Client: Which surface of the target does this binder cover?

Consultant: The target is a Pseudomonadota protein annotated as an outer membrane protein and related peptidoglycan-associated (lipo)protein, possibly just one domain of it. The binder, a nanobody, covers its N-terminal strand and a neighboring helix. All structures and outcomes here are model predictions, not experimental results.

Client: Here is the target: MITVHFSADALFGFDQATLRPEAIRELDDFLNQIRNTQFERIRVVGHTDRLGSEAYNLDLSQRRAQAVSAYLVRGGVPATSVSSTGAGESSPVTAPGDCRGNRATPSLIACLQPDRRVEVEVEARRLAAP

And here is the starting nanobody, numbered sequentially rather than by an antibody scheme: QVQLQESGGGLVQAGGSLRLSCAASGGTSSLGIMAWFRQAPGKAREFAAGIIIRGRKTDYEDSVKGRFTISRDNAKNTMYLQMNSLKPEDTAVYYCAASILVYEDGPGAEEYFSYWGKGTQVTVSS

The predicted pose of the binder on its target:
Amino acid sequence: MITVHFSADALFGFDQATLRPEAIRELDDFLNQIRNTQFERIRVVGHTDRLGSEAYNLDLSQRRAQAVSAYLVRGGVPATSVSSTGAGESSPVTAPGDCRGNRATPSLIACLQPDRRVEVEVEARRLAAP
Amino acid sequence: QVQLQESGGGLVQAGGSLRLSCAASGGTSSLGIMAWFRQAPGKAREFAAGIIIRGRKTDYEDSVKGRFTISRDNAKNTMYLQMNSLKPEDTAVYYCAASILVYEDGPGAEEYFSYWGKGTQVTVSS
């Protein structure tokens, strides 16, 4: 199992699911590093922080995961090997006490940044060197 | 492109301590793992210590366990290696390494890392 966590802030604009130019460089770098991997599946899971409604965040995370998976397919990953899912805010990486408050201040937004991510899991039939 | 810059190397007497730093810049938001490798004169470069950035899991080569401590300051994107009880055998060029890919079987192989610093010399005199 190989994992990558892409920052959603690096891949997308605020509240957007359109890949930024910087995202292209990061995703191309990822594709280059797995080029020789003998993989079976790639799972793309979108995540948000807890700010905003659950329904909105679920939809945003799904659209973001779809955008990343579409880019990987255009980059040569077989479409049958890729799945995309939105998890919304349901799987934070920050601990419950780490980022206090519910008001979207700059400090709270910065604290919750690790939760704003796209996770990519590569299931390999065998491990390959990069 | 991620860029890594080591610092903190130098000459130290056996039994002494040094702290190495590795500053990461240039698109570091997706880095999943950082590590220190070392290359003694005439030897292959080998793993010394690694840290998985998310979750802060650490791993050490057996000969440095208990003497070296790897850590990371996420706000500064800087990794540290605290080296205590240094021995002449620790003399090497120390390289900072990083990758966005986190391999399930751990950080011990040089080929798992895509970004490398230029290295910093550590010399331990007897």

How do they meet?

Consultant: Mostly through CDR3. The binder's I100 and L101 lie against a largely hydrophobic patch formed by the target's I2, V4, F30, Q33 and I34, while its V102 and E104 make backbone hydrogen bonds with the target's T3 and M1. Binder S30 in CDR1 reaches target F6 and E26, and binder R54 in CDR2 meets target H5. Each variant is compared with the incumbent, the best design so far.

Client: What do S29K and S30D do together in the binder's CDR1?

Consultant: The pair is predicted to be damaging, and the variant cannot be placed reliably. S29 only grazes the target, but S30 touches the target's F6 and hydrogen-bonds to its E26. Aspartate could repel that glutamate, though lysine may share the blame.

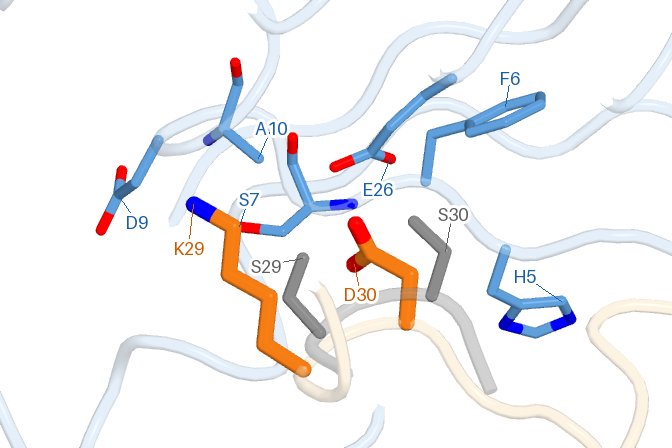
S29K and S30D laid onto the earlier pose near target F6, S7 and E26, with old side chains gray, new ones orange and target residues blue. Dashes in these pictures mark polar contacts in a single prediction; the description keeps to bonds found in a majority of the models.

Client: And S29W alone?

Consultant: It is inferior by the score, again without a dependable pose. The serine sits lightly beside the target's H5, S7, A10 and E26, where an indole may be too bulky.

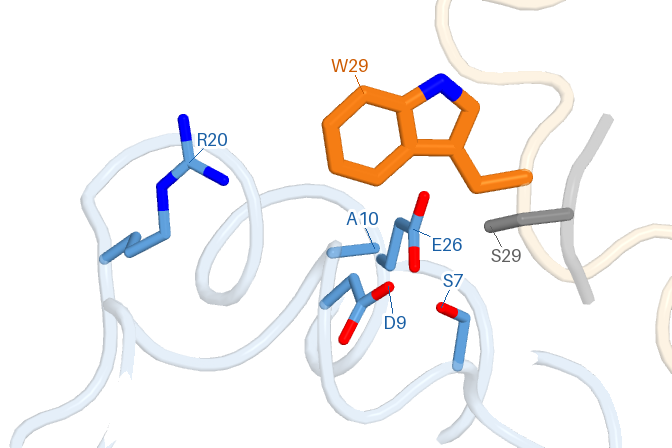
S29W with target S7, D9, A10 and E26.

Client: What about R54F in CDR2?

Consultant: This substitution is predicted to be advantageous, and the variant becomes the incumbent. Arginine both hydrogen-bonds to the target's H5 and rests against it; phenylalanine keeps only the packing. A flat, uncharged ring plausibly suits the histidine better than a flexible, charged chain.

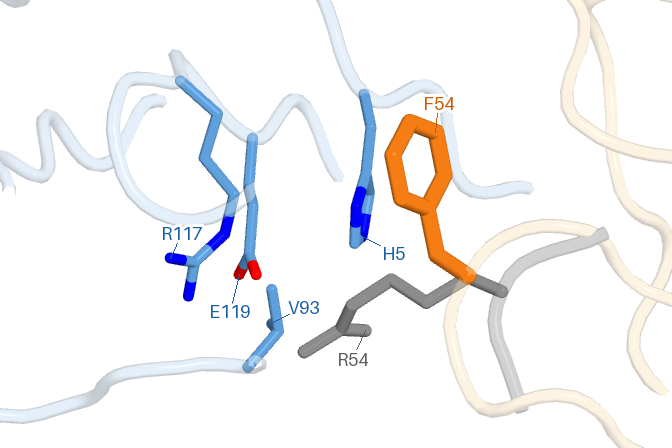
R54F with target H5, V93, R117 and E119.

Client: Suppose S29L is combined with L101T.

Consultant: That variant is far inferior by the score, and its placement is uncertain. In the incumbent, S29 hydrogen-bonds to the target's E26, which leucine's side chain cannot do. L101 contacts the target's I2, F30, Q33 and I34, and the shorter, more polar threonine probably covers them poorly. The two effects cannot be separated.

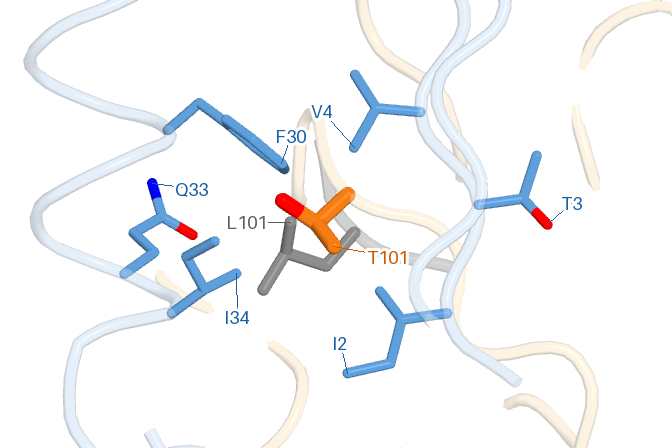
L101T laid onto the earlier pose beside target I2, F30, Q33 and I34.

Client: How do E104D and F113Y fare in CDR3?

Consultant: They are superior by the score and are both carried forward. D104 keeps the packing and backbone pairing with the target's M1 and adds a hydrogen bond to that backbone, perhaps helped by its shorter reach. F113 brushes the target's P130, whereas Y113 has no lasting contact. The binder's I100 also picks up target V4.

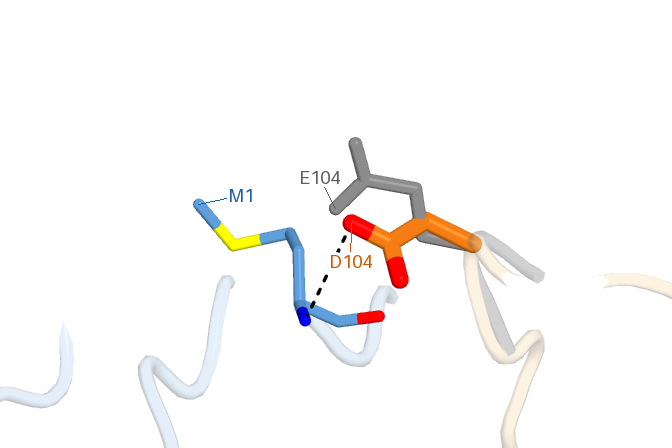
E104D with target M1.

Client: What follows from L101V, D104Y and S114Y?

Consultant: The combination is predicted to be severely damaging, with no trustworthy pose. Valine shortens the side chain lying on the target's I2 and F30, while tyrosines replace the aspartate bonded to its M1 and the serine bonded to its Q33. Any of these could be responsible.

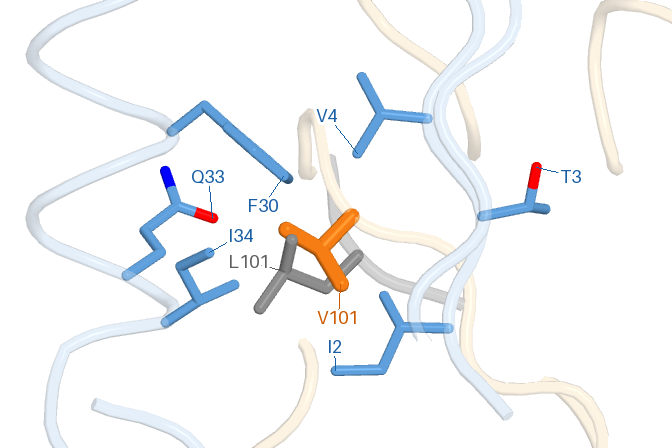
L101V with target I2, F30, Q33 and I34.

Client: And G55S with Y103H?

Consultant: The prediction is that they are advantageous, so both join the incumbent. Position 55 stays clear of the target, and H103 leans on the target's I2 as tyrosine does. Elsewhere, binder S30 gains a hydrogen bond to the backbone of target S7, while binder I100 and Y115 lose contact with target Q33. A subtle reseating may help, but the substituted residues' own contacts do not explain the gain.

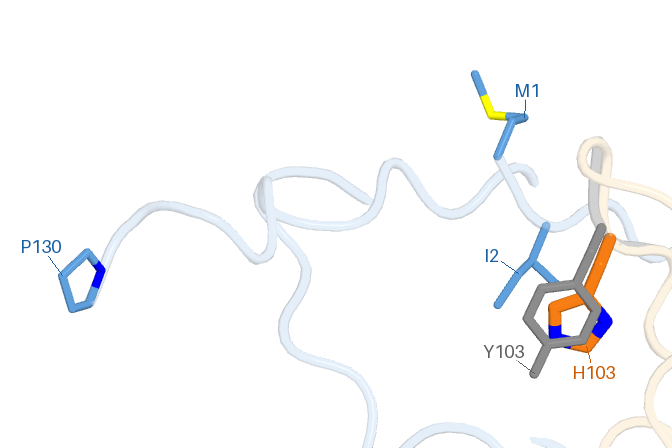
Y103H with target M1, I2 and P130.

Client: What happens with S30I and I100E?

Consultant: By the score, the variant is greatly inferior, and the pose moves. I30 touches the target's F6 and S7 but forfeits serine's hydrogen bonds to S7 and E26. I100 nestles against the target's V4, F6 and F30, whereas E100 merely skims its T3 and V4. Binder L101 trades target F30 for V4, and binder S114 loses target Q33. Both the missing hydroxyl and a charge on a hydrophobic patch are likely costs.

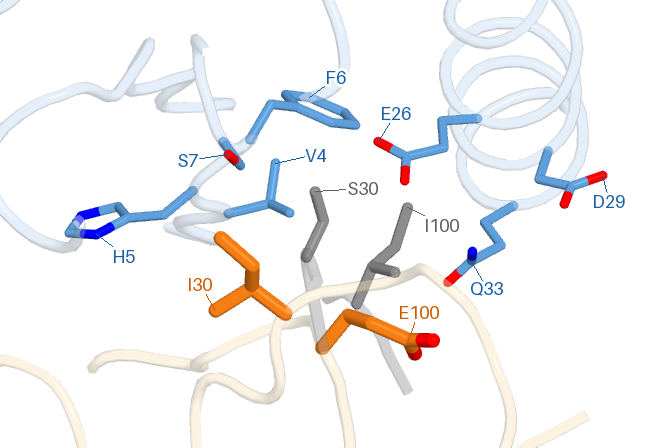
S30I and I100E with target V4, F6, S7 and E26.

Client: How about I33V, A109N and Y115A?

Consultant: This variant is superior by the score and takes over as incumbent. Binder positions 33 and 109 have no persistent target contact before or after, and A115 gives up tyrosine's hydrogen bond to the target's D29. That bond appears dispensable, but the contacts leave the improvement unexplained.

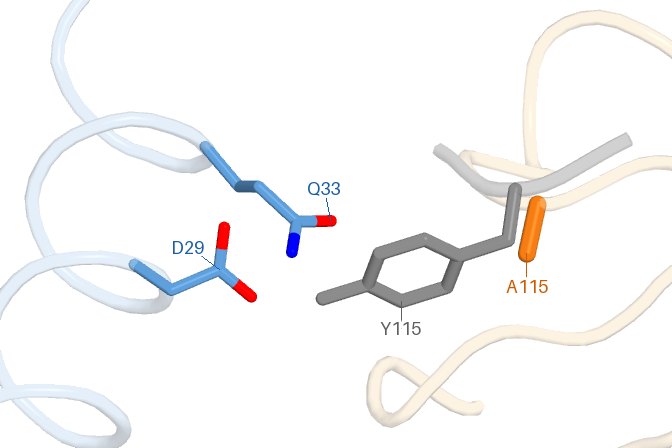
Y115A with target D29 and Q33.

Client: What of R56S with I100Y?

Consultant: Together they are predicted to be damaging. S56 loses arginine's faint contact with the target's D98. Y100 lies against the target's E26 and D29 instead of its V4, F6 and F30. The larger ring may not fit where isoleucine does, though its effect is not isolated.

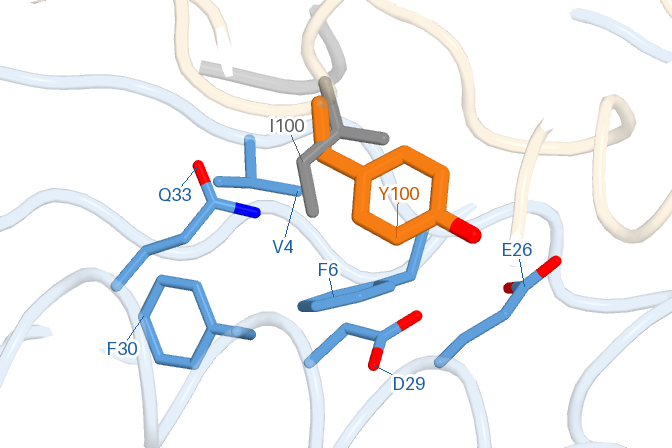
I100Y with target V4, F6, E26, D29 and F30.

Client: And S30D, L101F and D104F together?

Consultant: They are predicted to be heavily damaging, leaving the binding mode unresolved. Aspartate again replaces the serine beside the target's acidic E26, F101 may crowd its I2 and F30, and F104 has no side chain group to hydrogen-bond with its M1. No single culprit can be named.

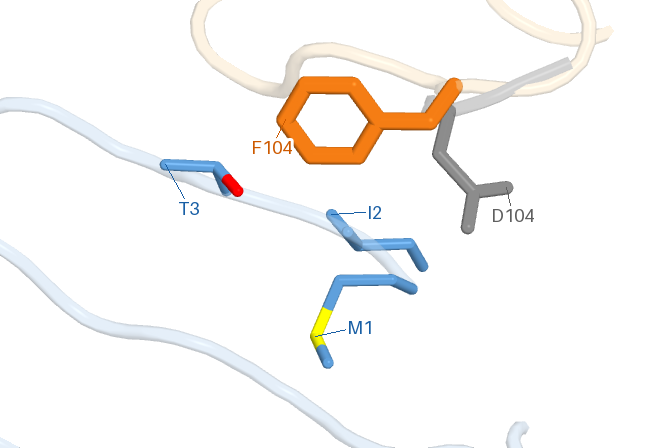
D104F laid onto the earlier pose beside target M1, I2 and T3.

Client: What does S30G do by itself?

Consultant: Glycine is inferior by the score. Serine contacts the target's F6 and hydrogen-bonds to its E26 and S7 backbone; glycine just grazes its H5. Binder I100 also loses target F6, which suggests that this serine helps seat CDR3 as well as its own loop.

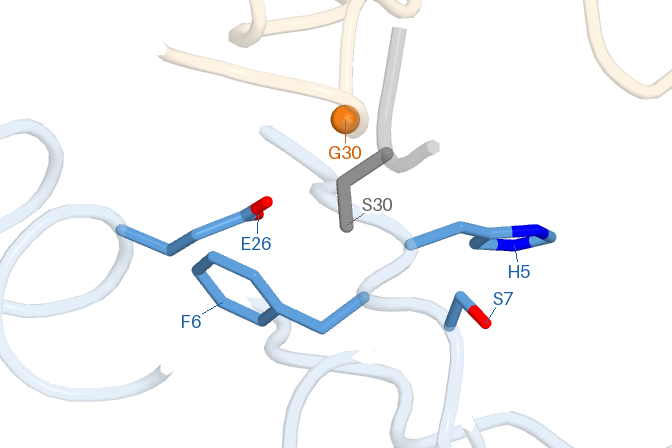
S30G with target H5, F6, S7 and E26.

Client: How does F54G with D104N compare?

Consultant: It is predicted to be strongly damaging. Glycine abandons the target's H5. N104 retains the packing and backbone pairing with the target's M1 but drops the additional hydrogen bond. Binder S99 gains a bond to target Q33, while binder S30 loses its bond to target S7. Removing the ring is a plausible cause, although asparagine may contribute.

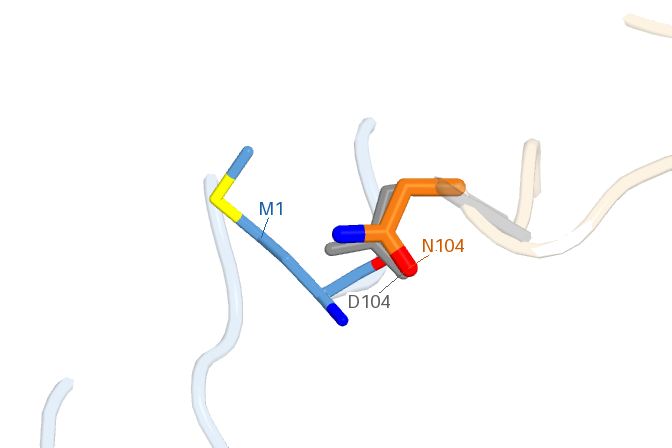
D104N with target M1.

Client: And S29N?

Consultant: It is predicted to be tolerated, ranking about level, so the incumbent stays. Asparagine exchanges serine's hydrogen bond to the target's E26 for packing against its A10. That bond seems replaceable, at least by a compact polar residue.

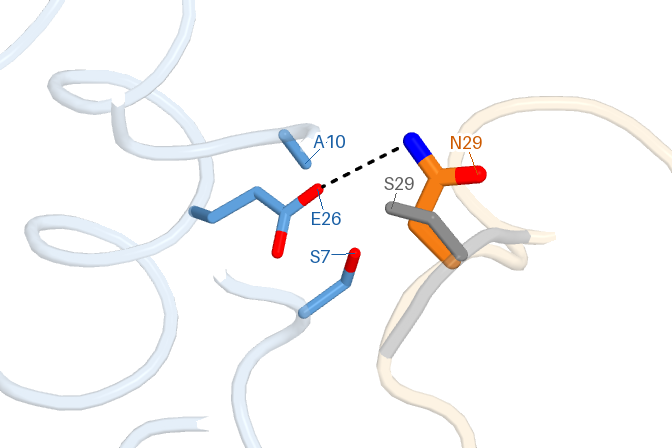
S29N with target S7, A10 and E26.

Client: What about S29K paired with D104V?

Consultant: The score makes this variant inferior. Despite the opposite charges, K29 only brushes the target's E26, along with its S7, and binder T28 takes up bonding to E26. V104 keeps the packing and backbone pairing with the target's M1 but lacks aspartate's additional bond. Binder I100 also slips off target F6. Either substitution could account for the decline.

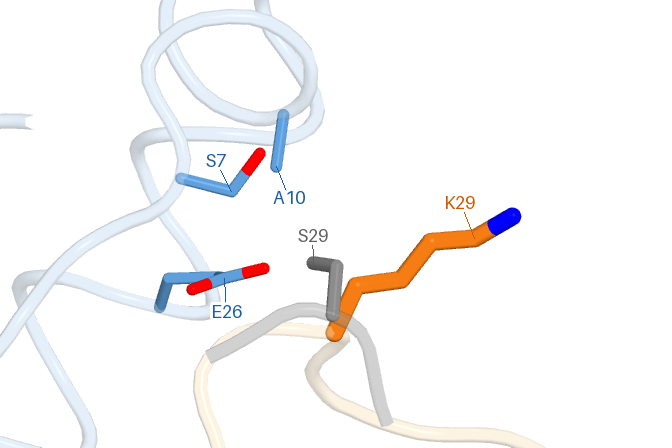
S29K with target S7, A10 and E26.

Client: What if Y113F restores the original residue?

Consultant: The reversal is predicted to be tolerated, with essentially no change, and the incumbent keeps Y113. Neither ring holds a contact with the target. This hints that E104D supplied the earlier gain, although the surrounding sequence now differs.

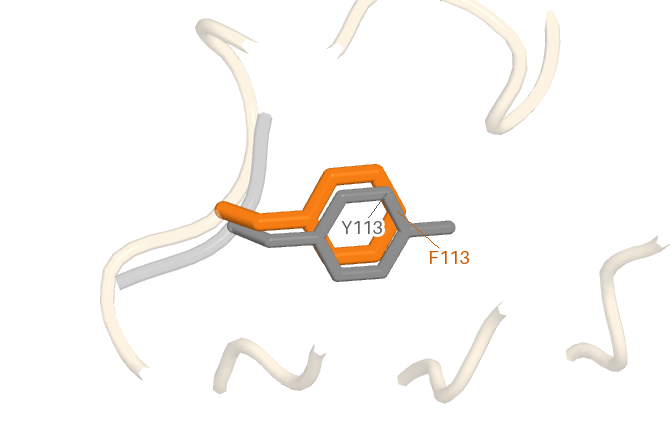
Y113F, with no target residue close enough to be drawn.

Client: And S29W with L101I?

Consultant: That pair is far inferior by the score. W29 lies against the target's S7, D9 and A10 but loses the bond to its E26. I101 keeps leucine's contacts with the target's I2, F30 and Q33 and adds V4, so a wider footprint need not mean a better fit. Tryptophan alone is unfavorable in the starting design, so isoleucine's share is unclear.

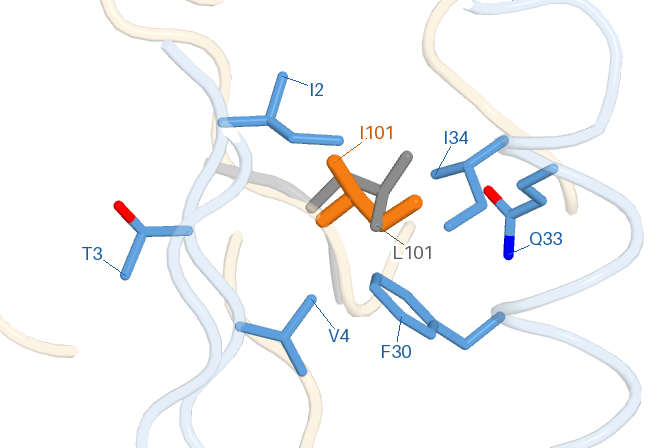
L101I with target I2, V4, F30 and Q33.

Client: Which design comes out best overall?

Consultant: The one carrying I33V, R54F, G55S, Y103H, E104D, A109N, F113Y and Y115A. It is far superior to the start by the score, with a moderately confident predicted interface. Its sequence is: QVQLQESGGGLVQAGGSLRLSCAASGGTSSLGVMAWFRQAPGKAREFAAGIIIFSRKTDYEDSVKGRFTISRDNAKNTMYLQMNSLKPEDTAVYYCAASILVHDDGPGNEEYYSAWGKGTQVTVSS

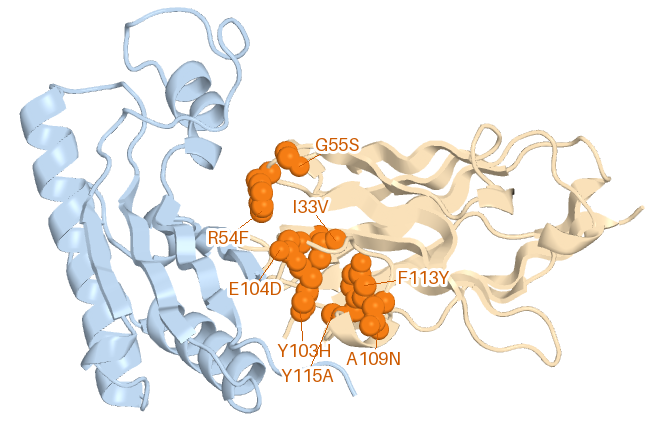
The whole final complex, with the target pale blue, the binder pale orange and side chains that differ from the start as orange spheres.

Client: So what does this target want from a binder?

Consultant: The predictions favor a CDR3 that pairs with the target's N-terminal backbone, through V102 at target T3 and D104 at target M1, where a short acidic side chain adds a hydrogen bond. They favor aliphatic I100 and L101 over the target's I2, V4, F6 and F30, with H103 also resting on target I2. Outside CDR3, they favor an aromatic ring at binder position 54 against target H5, serine at 30 to bond with target S7 and E26, and a compact polar residue at 29.

They argue against tryptophan or lysine at 29, replacing the serine at 30, removing the ring at 54, putting a charge or a large ring at 100, and exchanging L101 or D104. Apart from S29W and S30G, those warnings rest on combined substitutions and are less certain.